# A nanobody against putative uridine kinase C227.14

The target was putative uridine kinase C227.14 from Schizosaccharomyces pombe: MALQVDAPDVSSYDELYNRAVELLKHQQRVLIGLAGGPGSGKSTLCAILAKAWNERFGSEIVKIIPMDGFHYSLEELDRFDNPEKARALRGAEWTFDADLFYSLVRLMKKITDRELYAPSFDHAIGDPVVDDICVEPKNRILIFEGNYLLLNKPPWSDACKLYDIKAYLPVEHSVARARVAHRHLVSGLCATEEEAIERTDRNDMINLTFVEKNMVTPDIVLQQLRLKTVKTSSL

The starting nanobody was: QWQLVESGGGLVQAGGSLRLSCTASGFTFRQHYMGWYRQTAGNEREWVAFISRGGKTRYADSVKGRFTISRDNAKNTVYLQMNSLKPEDTAVYYCAAIPWIGDFDSWGQGTPVTVSS

A model of the two together, with the target as the first chain:
């Protein structure tokens, strides 16, 4: 007897998938730049899409490269002119190593026949981890995801010239604010809900507004992920 | 001004060994992949080896098991240890900082290697 459960409805993203697969007929690797501000749900969406598209294709054709691995390390931030400000505003565009990010996008576009590595971010340590993500030749669709991937400011805007598809996930500000504040509280960054909201307004919502006002035109504007009821087998 | 200076090439008999060096300046060496390429006259430059920022290595099939890339971040230097050399390894060898610094395809003068039969 099948049970009914809610599952992500990925059919809303078929246009993006179909465009990427069509490009693979003509090139070894397709680069997708998927931007969304803080609280947009872009990381969750990308993980769900990668799983669904890999299953649909029948191999690990999709690899996700999060921008958060390109944070300047805490050691690097301590070398800024105002280290206290840099640490307090971590997550702002200028606290990411944008030059290194652009160079990695160039590397991954150009070199497709061997294993390469991208950094990740370890939230327990609070710092990047060198070479933590392995990109293999079979990973023919790379989804770069982050806040600033479509920012109309060099070198972010130079990376935009290399993405085959520019995708944007908008979020309503009240939704983003609630999500980010909750994340700050649950993660232990903030001790109270009031503190979490204040920090969200002072940092994350400023970054969201900055992205919205300063981005290049995306090729596709994505919808927020919705659930649908599906049947599953019971034990 | 960044700079890459290759050295250590020369003439060697087949089956012999050479160690190439490439010293870097003017950029943050430890933040880059380093690679070795080689070129024979009239041909495109071919990839030989990469070493990642964290020390992971990859090799072209033609050199696997014979060549070893390594790096010394304290000396801003990448090495290529070439063992069991063959006449087909004869080329000018170039290092590269990857991703490339500034514009693409910036190369040093290289260091020539000749392997006699």
């Amino acid at each position: 007897m099948a049970l009914q459960v809610d599952a992500p409805d990925v059919s809303s993203y078929d246009e993006l998938y179909n465009r990427a697969v069509e490009l693979l007929k003509h090139q070894q690797r397709v680069l997708i730049g998927l931007a969304g501000g803080p609280g947009s749900g872009k990381s969750t969406l990308c993980a769900i899409l990668a799983k669904a598209w890999n299953e649909r294709f029948g191999s690990e054709i999709v690899k996700i490269i999060p921008m958060d691995g390109f944070h300047y390390s805490l050691e690097e931030l301590d070398r800024f002119d105002n280290p206290e400000k840099a640490r307090a505003l971590r997550g702002a565009e200028w606290t990411f190593d944008a030059d290194l990010f652009y160079s990695l996008v160039r590397l991954m576009k150009k070199i497709t026949d061997r294993e390469l590595y991208a950094p990740s971010f370890d939230h327990a340590i609070g710092d990047p981890v060198v070479d933590d993500i392995c990109v293999e030749p079979k990973n023919r669709i790379l989804i770069f995801e982050g806040n600033y991937l479509l920012l109309n400011k060099p070198p972010w805007s130079d990376a935009c010239k290399l993405y085959d598809i520019k995708a944007y996930l908008p979020v309503e500000h009240s939704v983003a604010r609630a999500r980010v504040a909750h994340r700050h509280l649950v993660s232990g960054l903030c001790a109270t809900e009031e503190e979490a909201i204040e920090r969200t307004d002072r940092n994350d919502m400023i970054n969201l507004t900055f992205v919205e006002k300063n981005m290049v035109t995306p090729d596709i504007v994505l919808q927020q992920l919705r659930l649908k009821t599906v049947k599953t087998s019971s034990l | 001004q960044w700079q890459l200076v290759e050295s250590g090439g020369g003439l060697v008999q087949a089956g012999g060994s050479l160690r190439l060096s490439c010293t870097a300046s003017g950029f943050t060496f430890r933040q880059h992949y380093m690679g070795w390429y080689r070129q024979t006259a009239g041909n495109e430059r071919e990839w030989v080896a990469f070493i990642s920022r964290g020390g992971k290595t990859r090799y072209a099939d033609s050199v696997k098991g014979r060549f070893t890339i390594s790096r010394d971040n304290a000396k801003n230097t990448v090495y290529l240890q070439m063992n069991s050399l063959k006449p087909e390894d004869t080329a000018v060898y170039y290092c590269a900082a990857i991703p490339w610094i500034g514009d693409f395809d910036s190369w040093g003068q290289g260091t020539p290697v000749t392997v006699s039969s």

The site combined a helical face of the target, bearing Leu100, Ser103, Arg106 and Leu107, with a loop and strand running from Ile111 to Tyr117 and another loop carrying Val130 and Asp131. The binder's CDR3 lay against the helix, while CDR2 reached across the strand and loops. Residues are numbered sequentially along each chain, without an antibody numbering scheme.

All structures and shifts in binding described here came from computation, and none was measured. Each round applied one or more swaps to the current lead, the best design up to that point.

Round 1. The swaps p.Arg53Ile/p.Lys56Asn altered CDR2, where Arg53 had rested on target Leu100 and Val130, and Lys56 had lain against target Tyr117 while hydrogen-bonding to the Asp131 backbone. The variant scored about level with the start and was set aside. Ile53 only grazed the target, whereas Asn56 kept both partners of the lysine. Small gains and losses may have cancelled.

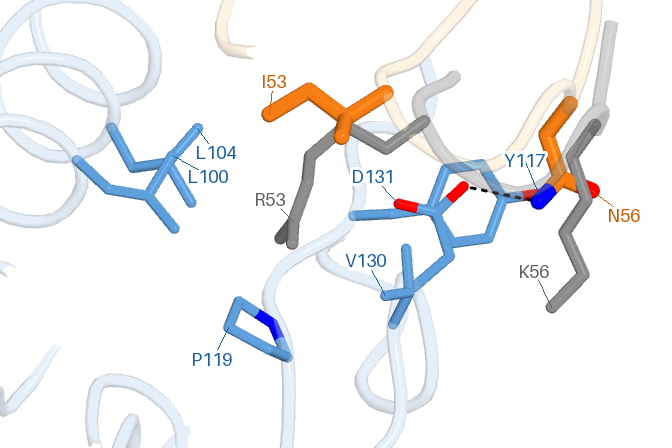
The p.Arg53Ile/p.Lys56Asn swaps, with old side chains in gray, new ones in orange, and target residues including Leu100, Tyr117, Val130 and Asp131 in blue. Here and below, any dashes link polar atoms that lie close in one sampled model; the discussion ignores those that don't recur across predictions.

Round 2. In CDR3, p.Trp100Gln replaced a residue whose backbone hydrogen-bonded to target Arg106. The result was a poorer predicted binder. It could not be placed reliably, so contacts offered no explanation, though the large ring may have helped hold the loop in shape.

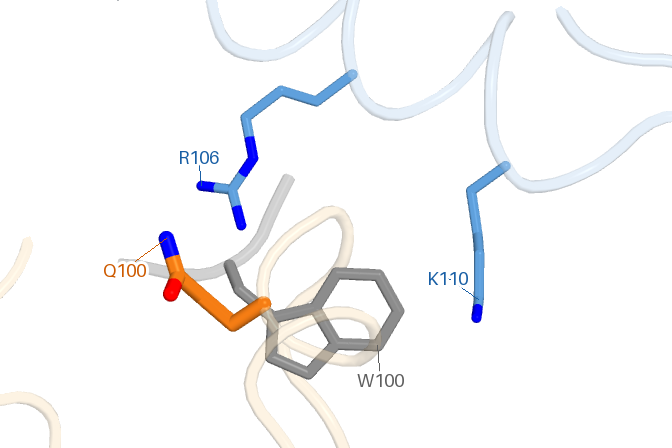
The p.Trp100Gln swap beside target Arg106 and Lys110.

Round 3. Three CDR2 swaps came together as p.Ser52Tyr/p.Arg53Ser/p.Arg58Phe. Ser52 had hydrogen-bonded to target Asp131, Arg53 had covered target Leu100 and Val130, and Arg58 had formed a salt bridge with target Glu115 and a hydrogen bond with Tyr117. This design scored far below the start. No dependable pose emerged. Crowding by tyrosine at position 52 was plausible, but the three effects could not be separated.

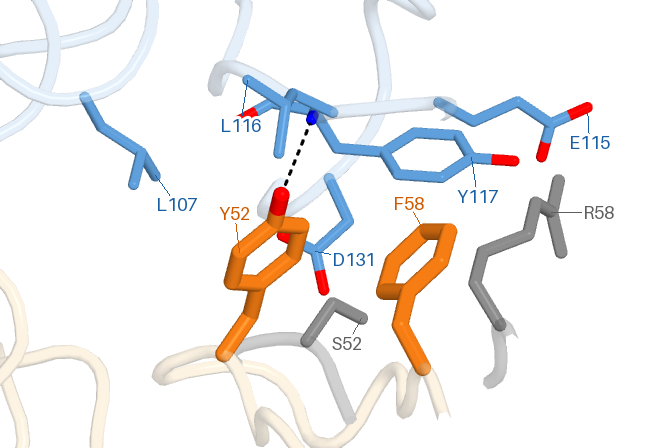
The p.Ser52Tyr/p.Arg58Phe swaps with target Leu107, Glu115, Leu116, Tyr117 and Asp131.

Round 4. The combination p.Gln31Arg/p.Ser52Thr/p.Arg53Phe spanned two loops. Gln31 of CDR1 had merely brushed target Glu76 and Leu100, while Ser52 bonded to target Asp131 and Arg53 met target Leu100 and Val130. By the model, the variant was more likely to bind, and it became the current lead. Arg31 formed a salt bridge with target Asp97, lay along Asp99 and Leu100, and hydrogen-bonded through its backbone to Ser103. Thr52 preserved the bond to target Asp131, and Phe53 settled on target Leu100 and Leu104. A cation near acids and a ring on leucines both made chemical sense, although no single swap could be credited.

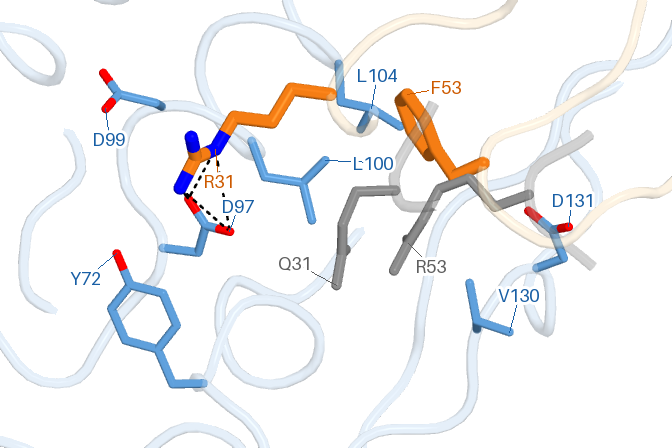
The p.Gln31Arg/p.Arg53Phe swaps among target residues including Asp97, Asp99, Leu100 and Leu104.

Round 5. The swap p.Gly102Val added a side chain at a CDR3 position that had no lasting contact with the target. It gave a much poorer predicted binder, with no trustworthy placement. Glycine permits backbone angles that valine resists, so the loop may have needed that freedom or simply lacked room.

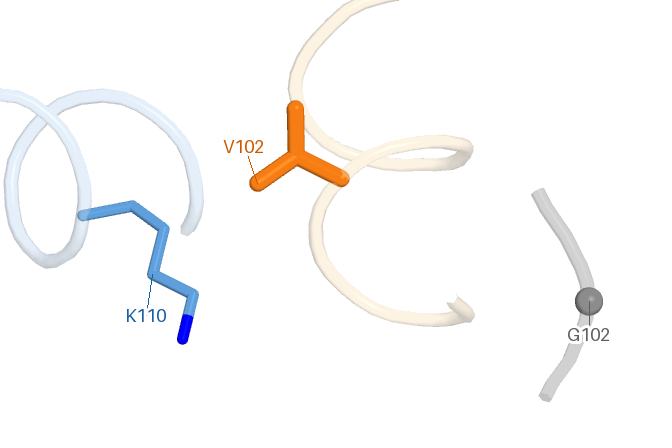
The p.Gly102Val swap near target Lys110, with the old binder laid onto the new pose.

Round 6. With p.His in place of threonine, p.Thr52His put a ring where a CDR2 hydroxyl had bonded to target Asp131. The design fell far below the current lead. Its pose was uncertain, but this lone swap suggested that the position suited a small hydrogen-bond donor.

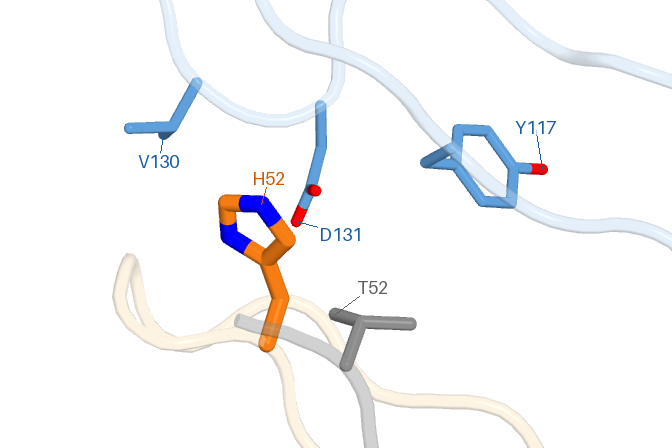
The p.Thr52His swap with target Tyr117, Val130 and Asp131.

Round 7. The pair p.Thr52Lys/p.Phe53Arg introduced positive charges where the binder had engaged target Asp131, Leu100 and Leu104. The model judged it far less likely to bind and found no convincing pose. Since arginine had already occupied position 53 in the start, the long lysine was the likelier cause, though it was not tested alone.

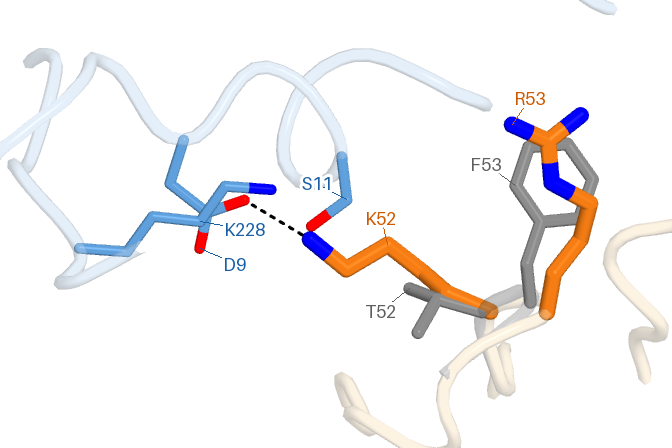
The p.Thr52Lys/p.Phe53Arg swaps with target Asp9, Ser11 and Lys228, the old binder laid onto the new pose.

Round 8. The swap p.Arg58Met removed the CDR2 charged group that paired with target Glu115 and hydrogen-bonded to Tyr117. This variant scored below the current lead. Met58 scarcely reached target Glu115, the binder shifted, and its Phe53 left target Leu100 and Leu104. In this background, arginine apparently helped to steady the pose.

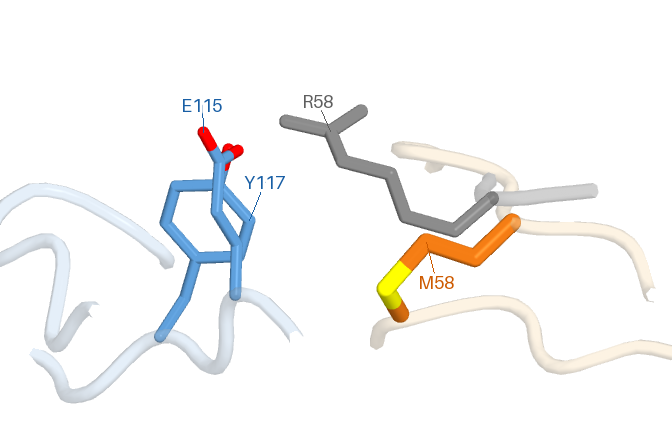
The p.Arg58Met swap beside target Glu115 and Tyr117.

Round 9. In CDR3, p.Ile101Pro exchanged a residue that had made no consistent target contact. The variant was a far better predicted binder and took over as the current lead. Pro101 itself only skimmed target Arg106, but the backbone of binder Gly102 now hydrogen-bonded to that arginine, and binder Asp105 formed a salt bridge with target Lys110. Proline restricts the backbone and probably favored a loop shape that presented these neighbors to the helix.

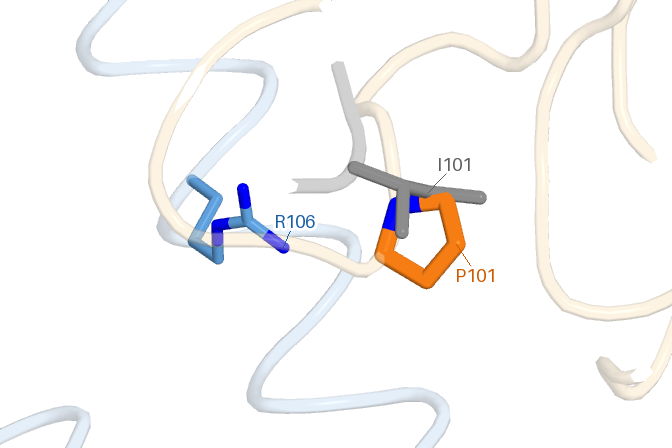
The p.Ile101Pro swap next to target Arg106.

Round 10. The swap p.Arg58Asp reversed the charge of the binder residue that engaged target Glu115 and Tyr117. Predicted binding was essentially unchanged, and the current lead stayed. Asp58 made only glancing contact with target Arg114, while binder Ile98 gained contact with target Ile111. The salt bridge seemed dispensable here, perhaps because CDR3 now supplied more of the anchoring.

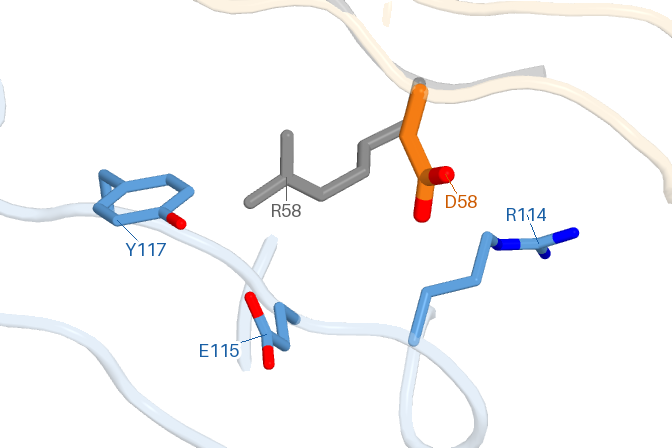
The p.Arg58Asp swap with target Arg114, Glu115 and Tyr117.

Round 11. In CDR2, p.Lys56Leu replaced a side chain lying against target Tyr117 and Asp131. The design scored on a par with the current lead and was not kept. Leu56 retained both contacts and added a backbone hydrogen bond to target Asp131, while binder Gly54 lost its own. The lysine's charge therefore appeared to contribute little.

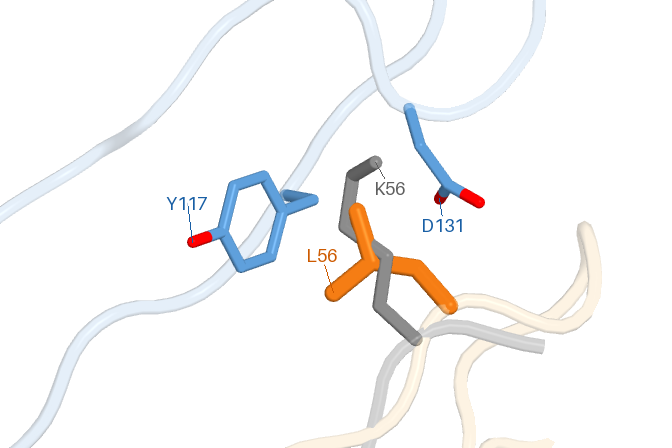
The p.Lys56Leu swap with target Tyr117 and Asp131.

Round 12. The swap p.Arg58Met returned, now alongside Pro101, again replacing the arginine bonded to target Glu115 and Tyr117. By the model it was about as likely to bind as the current lead, which remained in place. Met58 rested on both target residues, binder Phe50 reached target Ile111, and binder Thr52 nestled against target Tyr117 and Asp131. The contrast with round 8 suggested that a swap's cost could depend on another loop.

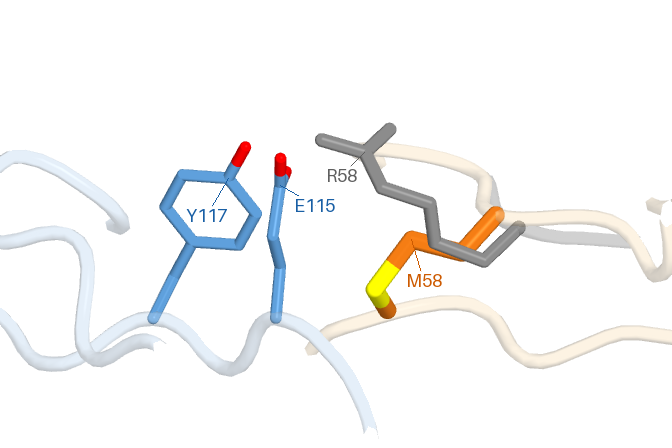
The p.Arg58Met swap shown against target Glu115 and Tyr117.

Round 13. With p.Arg58Ile, a branched hydrocarbon replaced the same partner of target Glu115 and Tyr117. It scored above the current lead and was carried forward. Ile58 lay against both residues, and binder Phe50 and Thr52 gained the contacts seen with methionine. Contacts alone thus did not explain the advantage, although the less flexible isoleucine may have fitted at a lower entropic cost.

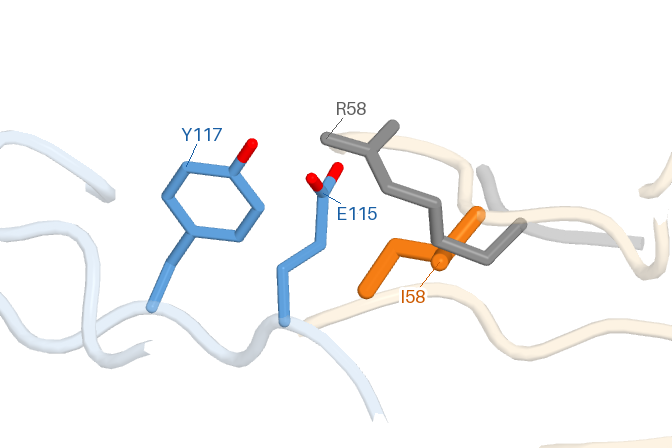
The p.Arg58Ile swap beside target Glu115 and Tyr117.

Round 14. The swap p.Lys56Ile changed the CDR2 residue resting on target Tyr117 and Asp131. The outcome was a far poorer predicted binder. Ile56 kept both partners, but in CDR1, Arg30 and Arg31 lost salt bridges to target Asp97 and Asp99, respectively. Both paired with target Glu76, and binder Arg30 approached the like-charged target Arg79. Because leucine had been tolerated, albeit in an earlier lead, branching next to the backbone was a likelier cause than lost charge.

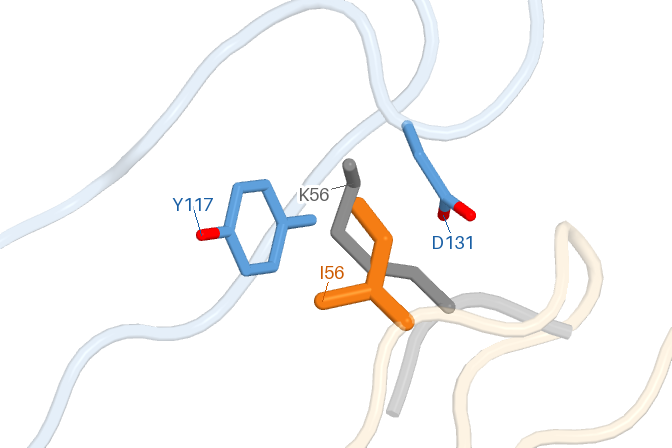
The p.Lys56Ile swap beside target Tyr117 and Asp131.

The best design overall came from round 13 and scored far above the start. It carried p.Gln31Arg/p.Ser52Thr/p.Arg53Phe/p.Arg58Ile/p.Ile101Pro, and its interface was modelled with confidence.

Its sequence was: QWQLVESGGGLVQAGGSLRLSCTASGFTFRRHYMGWYRQTAGNEREWVAFITFGGKTIYADSVKGRFTISRDNAKNTVYLQMNSLKPEDTAVYYCAAIPWPGDFDSWGQGTPVTVSS

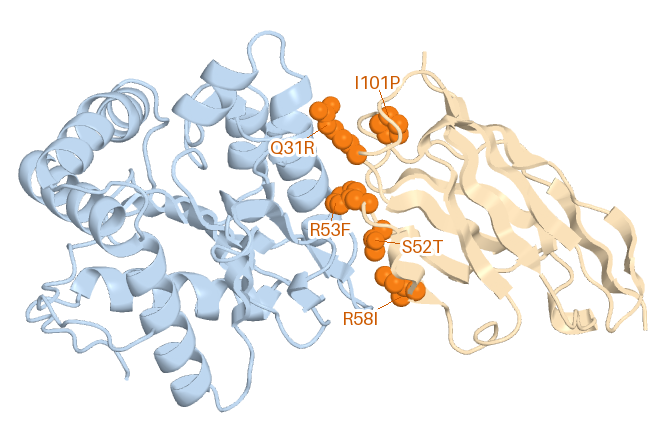
The final complex, with the target in pale blue, the binder in pale orange and side chains that differ from the start as orange spheres.

The predictions favored a binder with a hydrophobic center and matching charges around it. Binder Tyr33, Phe50, Phe53 and Ile98 covered target Leu100, Leu104, Leu107, Ile111 and Leu116. Binder Arg30 and Arg31 faced target Asp97 and Asp99, and binder Asp105 paired with target Lys110, though none of these binder residues was tested singly. In CDR2, the model preferred a small hydroxyl side chain at 52 for target Asp131, and isoleucine at 58 against target Glu115 and Tyr117, while accepting lysine or leucine at 56. In CDR3, it favored Trp100, Pro101 and Gly102, a stretch whose backbone engaged target Arg106. The changes to avoid, by these predictions, were bulk at 52, isoleucine at 56, glutamine at 100 and valine at 102.